# Editing a nanobody against toxin RelE2

The target was toxin RelE2 from Caulobacterales: MAQVVWTWRALADLTAIRDYIGQFSPLAAQRMALRLKTAADSLAEYPERGRLATATLRELVVVPPYVIRYYVADGLVHIVRIRHAARL

The starting nanobody, numbered sequentially rather than by an antibody scheme, was: QWQLVESGGGLVQAGGSLRLSCTASGFSVSTYYMGWYRQTAGNEREWVAFIYLGDITEYADSVKGRFTISRDNAKNTVYLQMNSLKPEDTAVYYCAAFNQTTITFSWGQGTPVTVSS

Modelled complex:
């Protein structure tokens, strides 16, 4: 299994999403944040299952409306951004 | 509950070294992402370094090659070794822990570092 490494920016993105949703529903915020974290961490089993967005970046799109951007290098999965699909 | 206590800050001459410590209670540093941030007056906190599971590390460009983050699981402590210090490294340094279950950051109180020219 590959090891998943979250960059600082990706962790900041995740907490910002949680904080934003939390203004409206604390329960929904926790559920969405955990779904995103879990989905990204699941890349440890099949790192290349996300679609190619560039020559080096991949996107996992299984938690709408968010897109998880990552790349695979040196046996590691690097989670680099979590973005709302409308802002890509 | 979760507490982080930083120590080791102080005044040092440019080119010198300091080692910061962050002792955790309420959780094990071995099971969570740990990091260091810094803040100057009037500015937002700036990320400095992270240590992930499996002792994988990441550094801000401004500190790569000069700073090293590490942890001692037996002492439940995270370190930041700061070498070749510059005046622009002057800041209050904060220890941070990322709770993967609640998706939140926990912070220490900060330890001030002053690098004189």
């Amino acid at each position: 299994m590959a090891q998943v490494v979250w960059t600082w920016r990706a962790l900041a993105d995740l907490t910002a999403i949680r904080d934003y949703i939390g203004q409206f529903s604390p329960l929904a915020a926790q559920r969405m944040a955990l779904r995103l974290k879990t989905a990204a961490d699941s890349l440890a089993e099949y790192p290349e299952r996300g679609r190619l967005a560039t020559a080096t970046l991949r996107e996992l799109v299984v938690v709408p409306p968010y897109v998880i951007r990552y790349y695979v290098a040196d046996g590691l999965v690097h989670i680099v951004r979590i973005r709302h699909a409308a802002r890509l | 509950q979760w507490q982080l206590v930083e120590s080791g800050g102080g005044l040092v001459q440019a080119g010198g070294s300091l080692r910061l410590s962050c002792t955790a209670s309420g959780f094990s540093v071995s099971t969570y992402y740990m990091g260091w941030y810094r803040q100057t007056a009037g500015n937002e906190r700036e990320w400095v370094a992270f240590i992930y599971l499996g002792d994988i590390t990441e550094y801000a460009d401004s500190v790569k090659g000069r700073f090293t983050i590490s942890r001692d699981n037996a002492k439940n402590t995270v370190y930041l070794q700061m070498n070749s210090l510059k005046p622009e490294d002057t800041a209050v340094y904060y220890c941070a822990a990322f709770n993967q279950t609640t998706i939140t950051f926990s912070w220490g109180q900060g330890t001030p570092v002053t690098v004189s020219s």

All structures and outcomes described here were predicted by computation, and none was measured in an assay.

## CDR3 at the helices, CDR2 at the strands

The first mutant changed I to W at position 103, in the binder's CDR3, and ranked worse than the starting design. I103 had nestled among the target's helical residues L14, T15, R18, A33 and K37, whereas W103 could not be placed with confidence. The indole ring may have been too bulky for that space, though the uncertain structure left this a guess. The starting design remained the current lead.

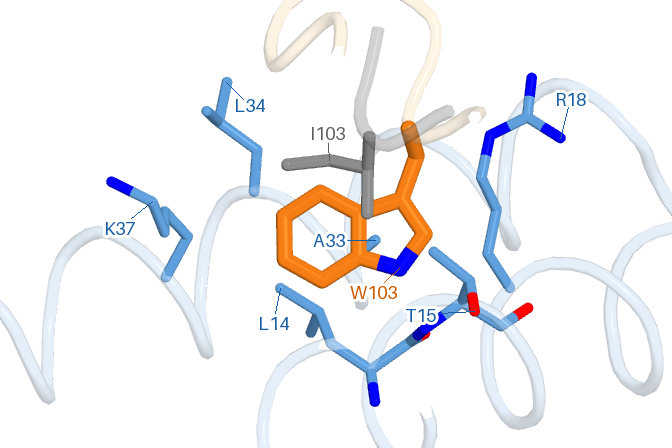
I to W at position 103, laid onto the earlier design's pose, with the old side chain in gray, the new one in orange and target residues L14, T15, R18, A33, L34 and K37 in blue. Here and below, any dashes link polar atoms that lie close in one sampled model; the description keeps to bonds found in a majority of the models.

Changing Y to Q at position 52, in CDR2, gave a mutant that scored above the current lead. Y52 had rested against target V5 and W6 and hydrogen-bonded to the W6 backbone, while the slimmer glutamine kept only the V5 contact. Binder I56 also lost touch with target Q3, but binder E58 gained a hydrogen bond to the backbone of target W8. Removing the ring perhaps let the binder settle into a position that favored this new bond. Q52 was carried forward.

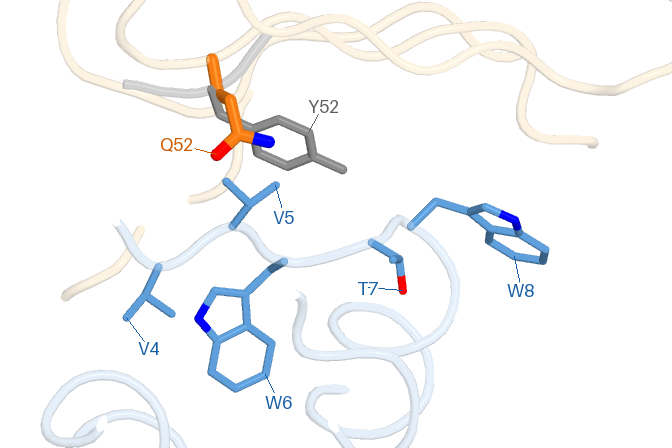
Y to Q at position 52, beside target residues V4, V5, W6, T7 and W8.

With T to R at position 102, in CDR3, the ranking stayed about the same. Both residues hydrogen-bonded to target R18 through their own backbone, which probably explained why a long, positively charged side chain could replace a small polar one with so little effect. T102 was retained.

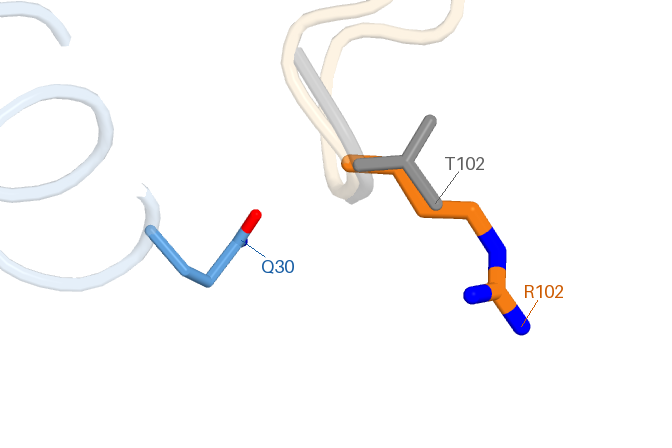
T to R at position 102, shown with target Q30.

The edit T to S at position 104, further along CDR3, scored about level with the current lead. T104 had leaned on target R18, while serine, smaller by a methyl group, only grazed target T15. Meanwhile binder Q100 came against target K37, and binder I103 reached target L34. These gains may have offset the loss, or the R18 contact may have counted for little. The edit was set aside.

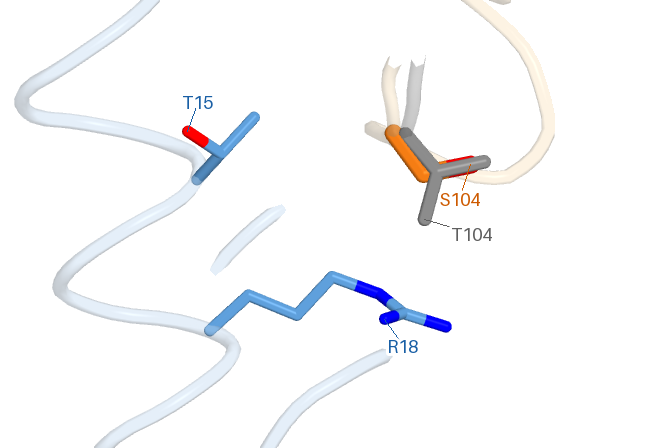
T to S at position 104, near target T15 and R18.

Back in CDR2, Q to V at position 52 ranked worse. Glutamine had lain against target V5, which the binder's valine hardly reached. Matching a hydrophobic target residue with a hydrophobic side chain was apparently of no use when that side chain was too short. Together with the tyrosine result, this suggested that the position suited reach and flexibility without a bulky ring. Q52 stayed.

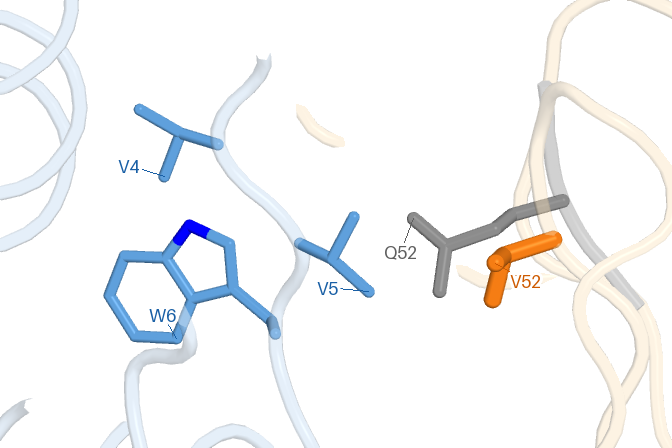
Q to V at position 52, alongside target V4, V5 and W6.

A mutant with T to G at position 101, in CDR3, ranked about the same as the current lead. The backbone of T101 had hydrogen-bonded to target Q30. Glycine lost that bond and only brushed target L34, while binder Q100 gained contact with target K37. The loop seemed to tolerate a more flexible residue without profiting from it, and T101 was kept.

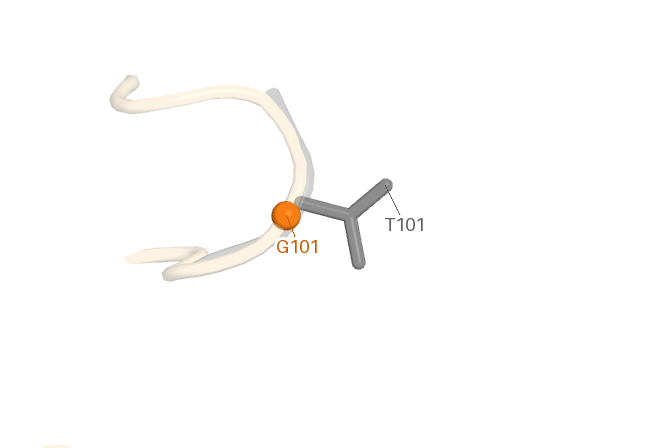
T to G at position 101, with no target residue near enough to be drawn.

Next came G to L at position 54, in CDR2, which ranked better. Glycine, having no side chain, had made no lasting contact. Leucine reached Q3 and L76 on the target's strands, although binder Q52 came away from target V5. The likely benefit was the burial of nonpolar surface, since leucine can fit against both another leucine and the methylene groups of a glutamine. This mutant, carrying Q52 and L54, became the current lead.

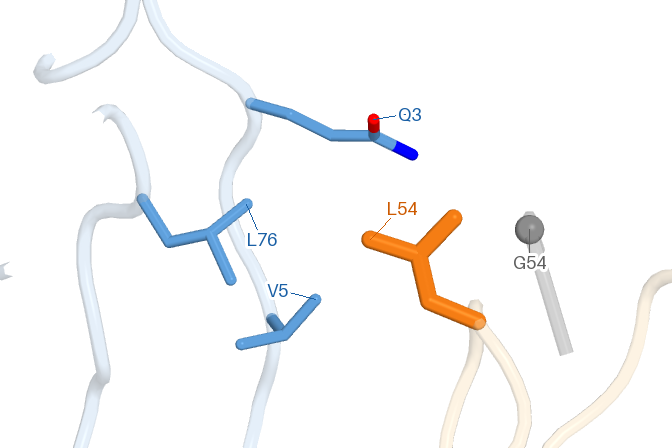
G to L at position 54, with target residues Q3, V5 and L76.

## Around target W6, T7 and W8

The edit Y to F at position 33, in CDR1, scored below the current lead. The ring still sat against target W6 and L11, but without the hydroxyl it could not hydrogen-bond to the W6 backbone. Binder Q52 took up a bond to that backbone and regained target V5. However, binder Y37 lost its hydrogen bond to target W8, and binder F50 drew away from target T7 and W8. The hydroxyl appeared to provide an anchor that glutamine could not replace, and Y33 stayed.

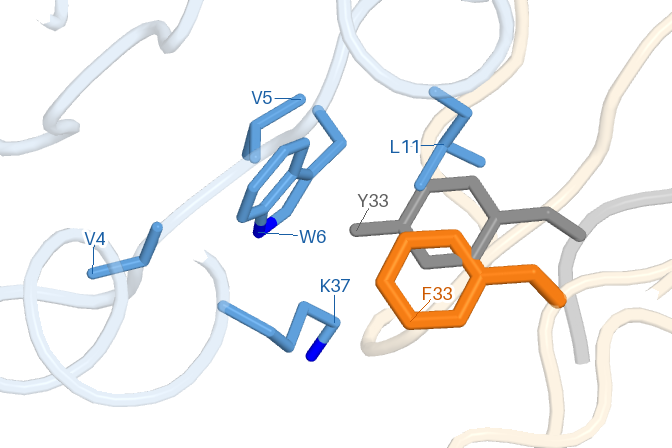
Y to F at position 33, among target residues V4, V5, W6, L11 and K37.

A double mutant combined Y to V at position 33 with E to Y at position 58, in CDR2, and ranked far worse. V33 lost both the hydrogen bond and the ring contact with target W6, keeping only a faint touch on target L11. E58 had lain against target T7 and bonded to the backbone of target W8. Y58 instead met target V5 and H78, with a hydrogen bond to the histidine, and binder Q52 again engaged target V5 and the W6 backbone. The new contacts evidently did not make up for the old, but the loss could not be apportioned between the edits. Neither was kept.

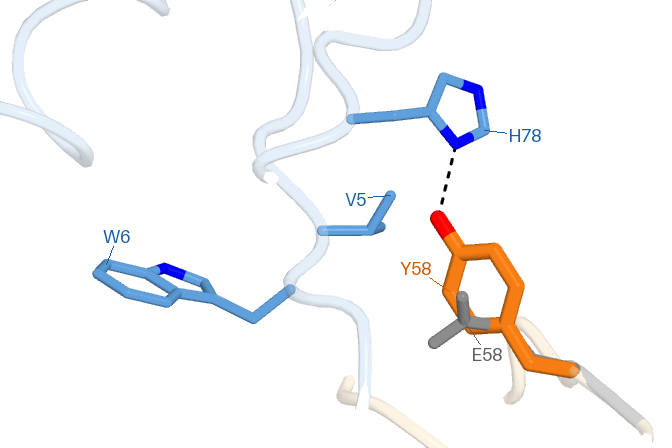
E to Y at position 58, with the old binder laid onto the new pose and target V5, W6 and H78 drawn.

Changing F to Y at position 50, in CDR2, produced a mutant that ranked worse. F50 had covered target T7, W8 and L11. Tyrosine added a hydrogen bond to the backbone of target W6 but gave up L11, while binder F105 gained contact with target W8. Accommodating the hydroxyl may have pulled the ring off a more valuable hydrophobic contact, and a polar group also pays a price for leaving water. F50 was retained.

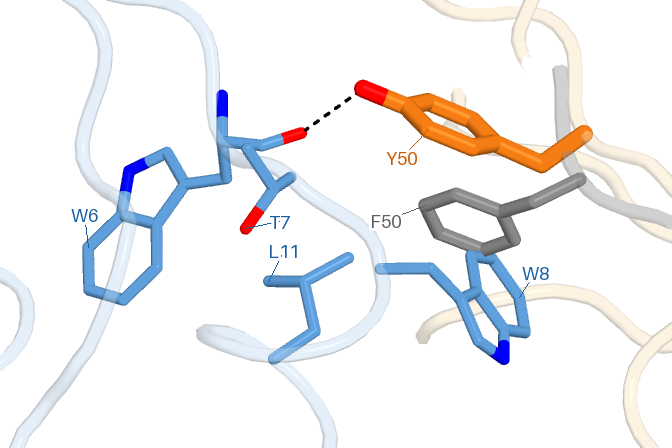
F to Y at position 50, next to target W6, T7, W8 and L11.

## Across the CDR loops

The next mutant paired Y to N at position 32, in CDR1, with T to S at position 104, in CDR3, and scored above the current lead. Neither tyrosine nor asparagine at position 32 held a stable contact with the target, and S104 again traded contact with target R18 for a light touch on T15. The contacts did not explain the gain. The serine edit alone had made little difference on an earlier lead, which hinted at a role for N32 or for the combination, but N32 was never tried alone. Both edits were carried forward, joining Q52 and L54.

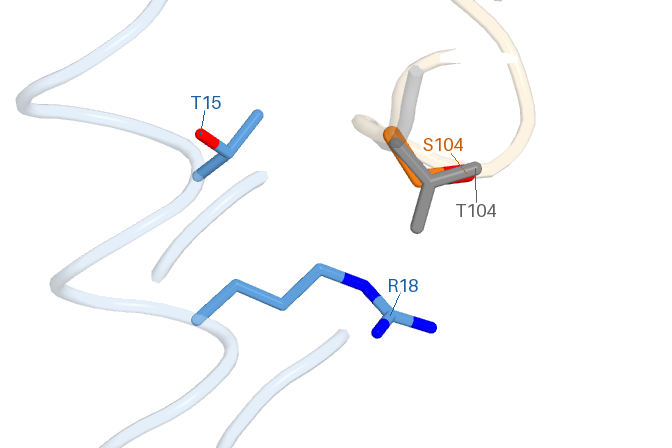
T to S at position 104, shown with target T15 and R18.

Within CDR2, L to K at position 53 together with E to T at position 58 ranked worse. Position 53 stayed at the margin, skimming target V5 as leucine and target Q3 as lysine. The short T58 lost glutamate's contact with target T7 and its bond to the W8 backbone. Binder Q52 gained a bond to the backbone of target W6, and binder I56 settled against target L76. The losses at position 58 were a plausible cause, though a cost from the lysine could not be excluded. Both edits were dropped.

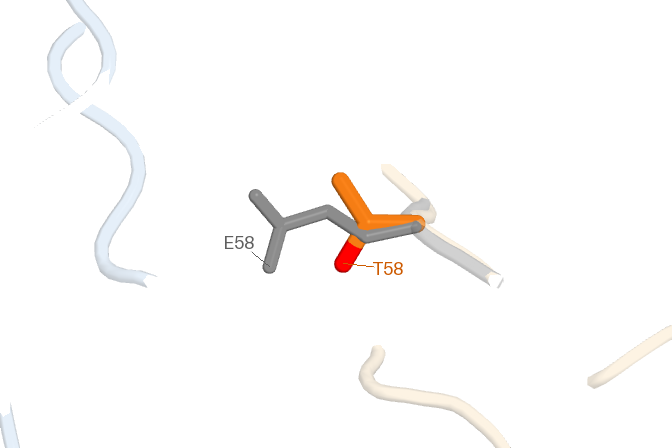
E to T at position 58, with the old binder laid onto the new pose and no target residue close enough to show.

On its own, E to F at position 58 scored far below the current lead. Phenylalanine found no steady partner, so the contact with target T7 and the bond to the W8 backbone both disappeared. Binder Q52 once more picked up target V5 and the W6 backbone. A glutamate carboxylate can accept a hydrogen bond from a backbone NH, which a phenyl ring cannot do in the same way. Since tyrosine and threonine had also missed this bond, both the length and the chemistry of glutamate seemed to matter. E58 stayed.

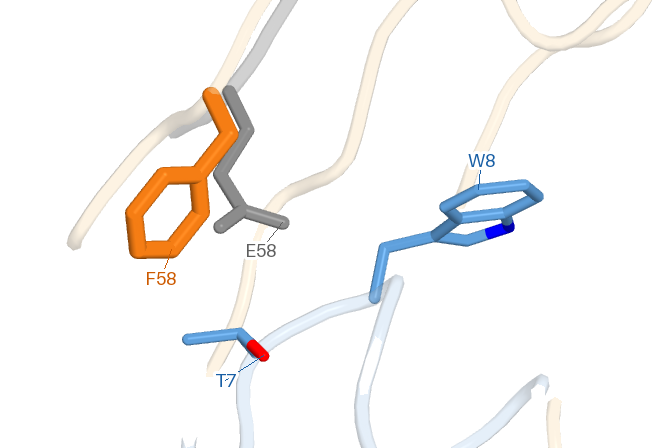
E to F at position 58, beside target T7 and W8.

The CDR1 edit Y to F at position 33 was repeated on the lead that now carried N32 and S104, and it ranked worse again. The ring kept target W6 and L11 but lost the bond to the W6 backbone, while binder Q52 bonded there and touched target V5. This time no losses appeared around target W8, which pointed more directly to the missing hydroxyl. The lead was unchanged.

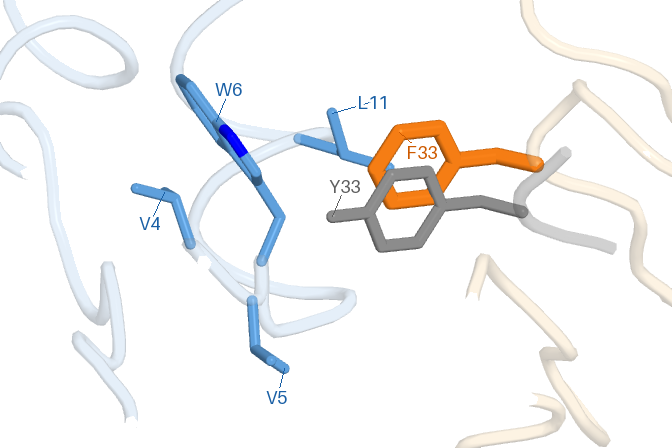
Y to F at position 33, with target residues V4, V5, W6 and L11.

Combining Y to F at position 33 with S to A at position 104 also scored below the current lead. F33 lost the same backbone bond to target W6, and binder Q52 made the same substitute contacts. In CDR3, alanine grazed target T15 just as serine had. Because F33 alone had ranked worse on this very lead, it was enough to account for the result, and alanine offered no evident rescue. Neither edit was adopted.

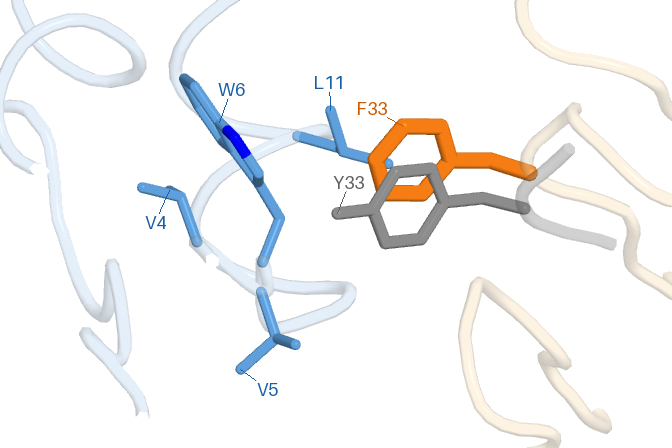
Y to F at position 33 in the double mutant, near target V4, V5, W6 and L11.

## Around target L11, L14 and T15

The mutant with F to L at position 98, in CDR3, ranked far worse. Phenylalanine had spanned target L11 and T15, a helical turn apart, whereas leucine reached only L11. The side chain was still hydrophobic, so the large drop suggested that the length and flat face of the ring were needed to cover this part of the helix. F98 was kept.

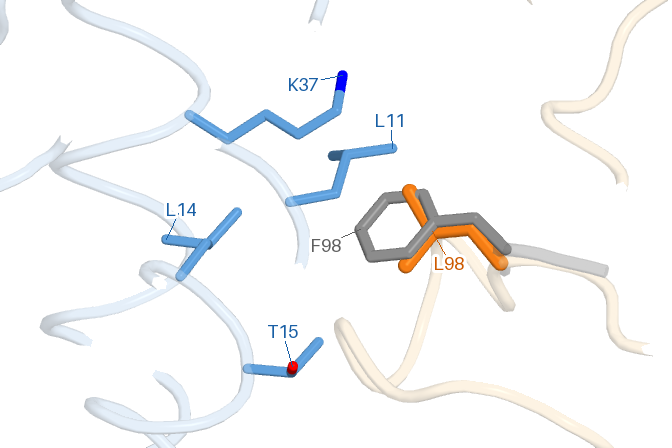
F to L at position 98, facing target L11, L14, T15 and K37.

Together, E to Y at position 58, in CDR2, and F to Q at position 105, in CDR3, scored far below the current lead. Y58 only brushed target T7 and made no bond to the W8 backbone. The polar Q105 lost the contact that F105 had made with target T15, and binder F98 slipped off T15 too. The mutant thus gave up both a backbone anchor and aromatic cover on the helix, either of which could have contributed. It was discarded.

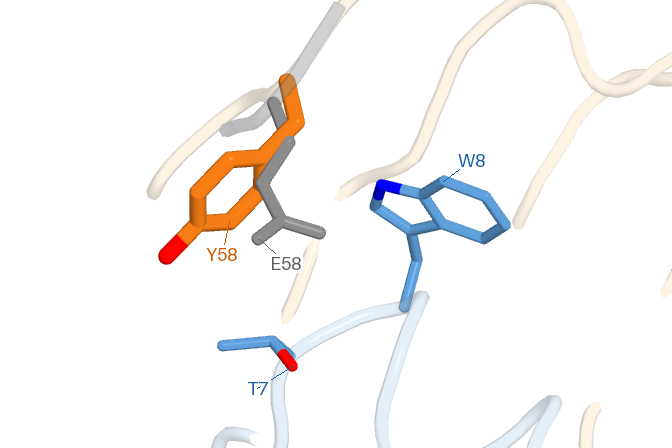
E to Y at position 58, shown with target T7 and W8.

Changing I to N at position 103, in CDR3, left the ranking about where it was. Isoleucine had touched target L14, R18, A33 and K37. Asparagine kept L14 and A33, and binder F98 lost its contact with target T15. Given the earlier tryptophan result, size seemed to matter more than hydrophobicity at position 103. The outcome also cautioned against blaming the L98 result on the lost T15 contact alone. I103 remained in the lead.

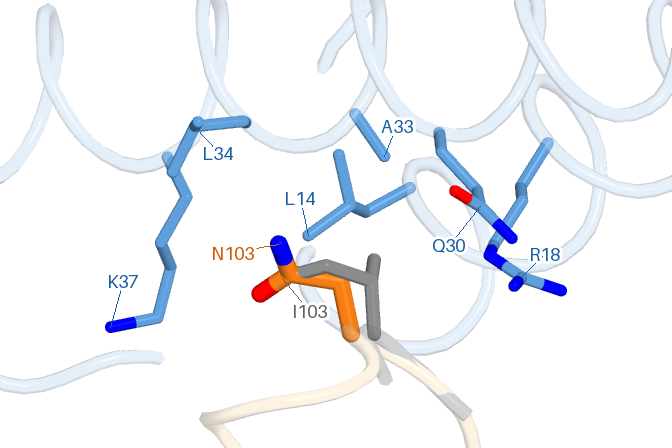
I to N at position 103, among target residues L14, R18, Q30, A33, L34 and K37.

A mutant carrying L to F at position 54, in CDR2, and F to Y at position 98, in CDR3, ranked worse. F54 kept target Q3 and L76 and added V5. Y98 stayed on target L11 but met T15 through a hydrogen bond in place of close packing. Crowding at the strands or the cost of burying a hydroxyl could have outweighed the new contacts, but neither edit was tried alone. The lead kept L54 and F98.

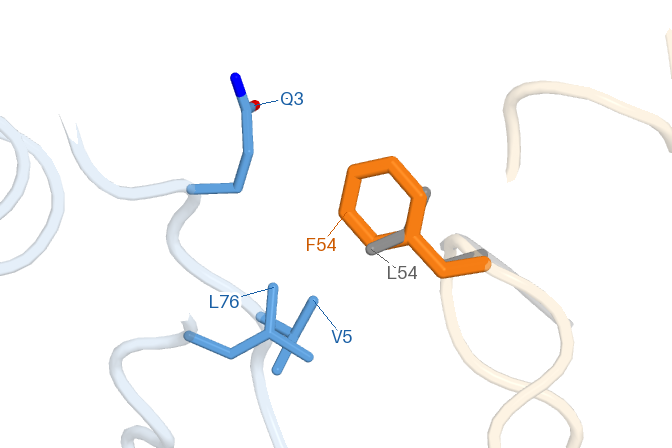
L to F at position 54, beside target Q3, V5 and L76.

## The whole interface

The best design overall carried Y to N at position 32, Y to Q at position 52, G to L at position 54 and T to S at position 104. It ranked far better than the starting design, and its interface was predicted with moderate confidence.

Its sequence was: QWQLVESGGGLVQAGGSLRLSCTASGFSVSTNYMGWYRQTAGNEREWVAFIQLLDITEYADSVKGRFTISRDNAKNTVYLQMNSLKPEDTAVYYCAAFNQTTISFSWGQGTPVTVSS

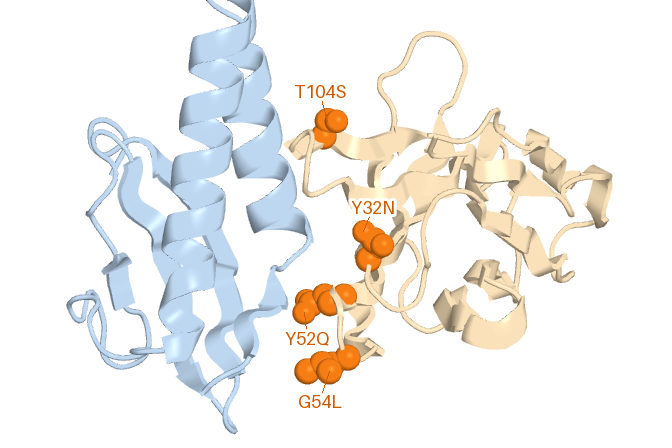
The whole final complex, with the target in pale blue, the binder in pale orange and the side chains that differ from the start as orange spheres.

The predictions favored a binder that hydrogen-bonded to the target's backbone at W6 and W8 and surrounded those bonds with aromatic rings. Binder position 33 called for tyrosine with its hydroxyl, and position 58 for glutamate. Phenylalanine was preferred at position 50, over target T7, W8 and L11, and at position 98, over target L11 and T15. Binder F105 also covered target T15, and framework residues Y37 and W47 met target W8, though their individual contributions were not tested.

At the target's strands, the predictions favored leucine at binder position 54 and glutamine over tyrosine or valine at 52, although Q52 made no steady contact in the final model. Positions 101, 102 and 104 tolerated the single edits tried, and 103 accepted a medium-sized side chain, polar or nonpolar. N32 and S104 were favored as a pair, for reasons the contacts did not reveal. For predicted binding, the changes to avoid were replacing E58, removing the hydroxyl of Y33, shrinking F98, adding a hydroxyl to F50 and putting tryptophan at 103. New contacts elsewhere did not rescue any mutant that had lost the bond from Y33 or E58 to the target's backbone.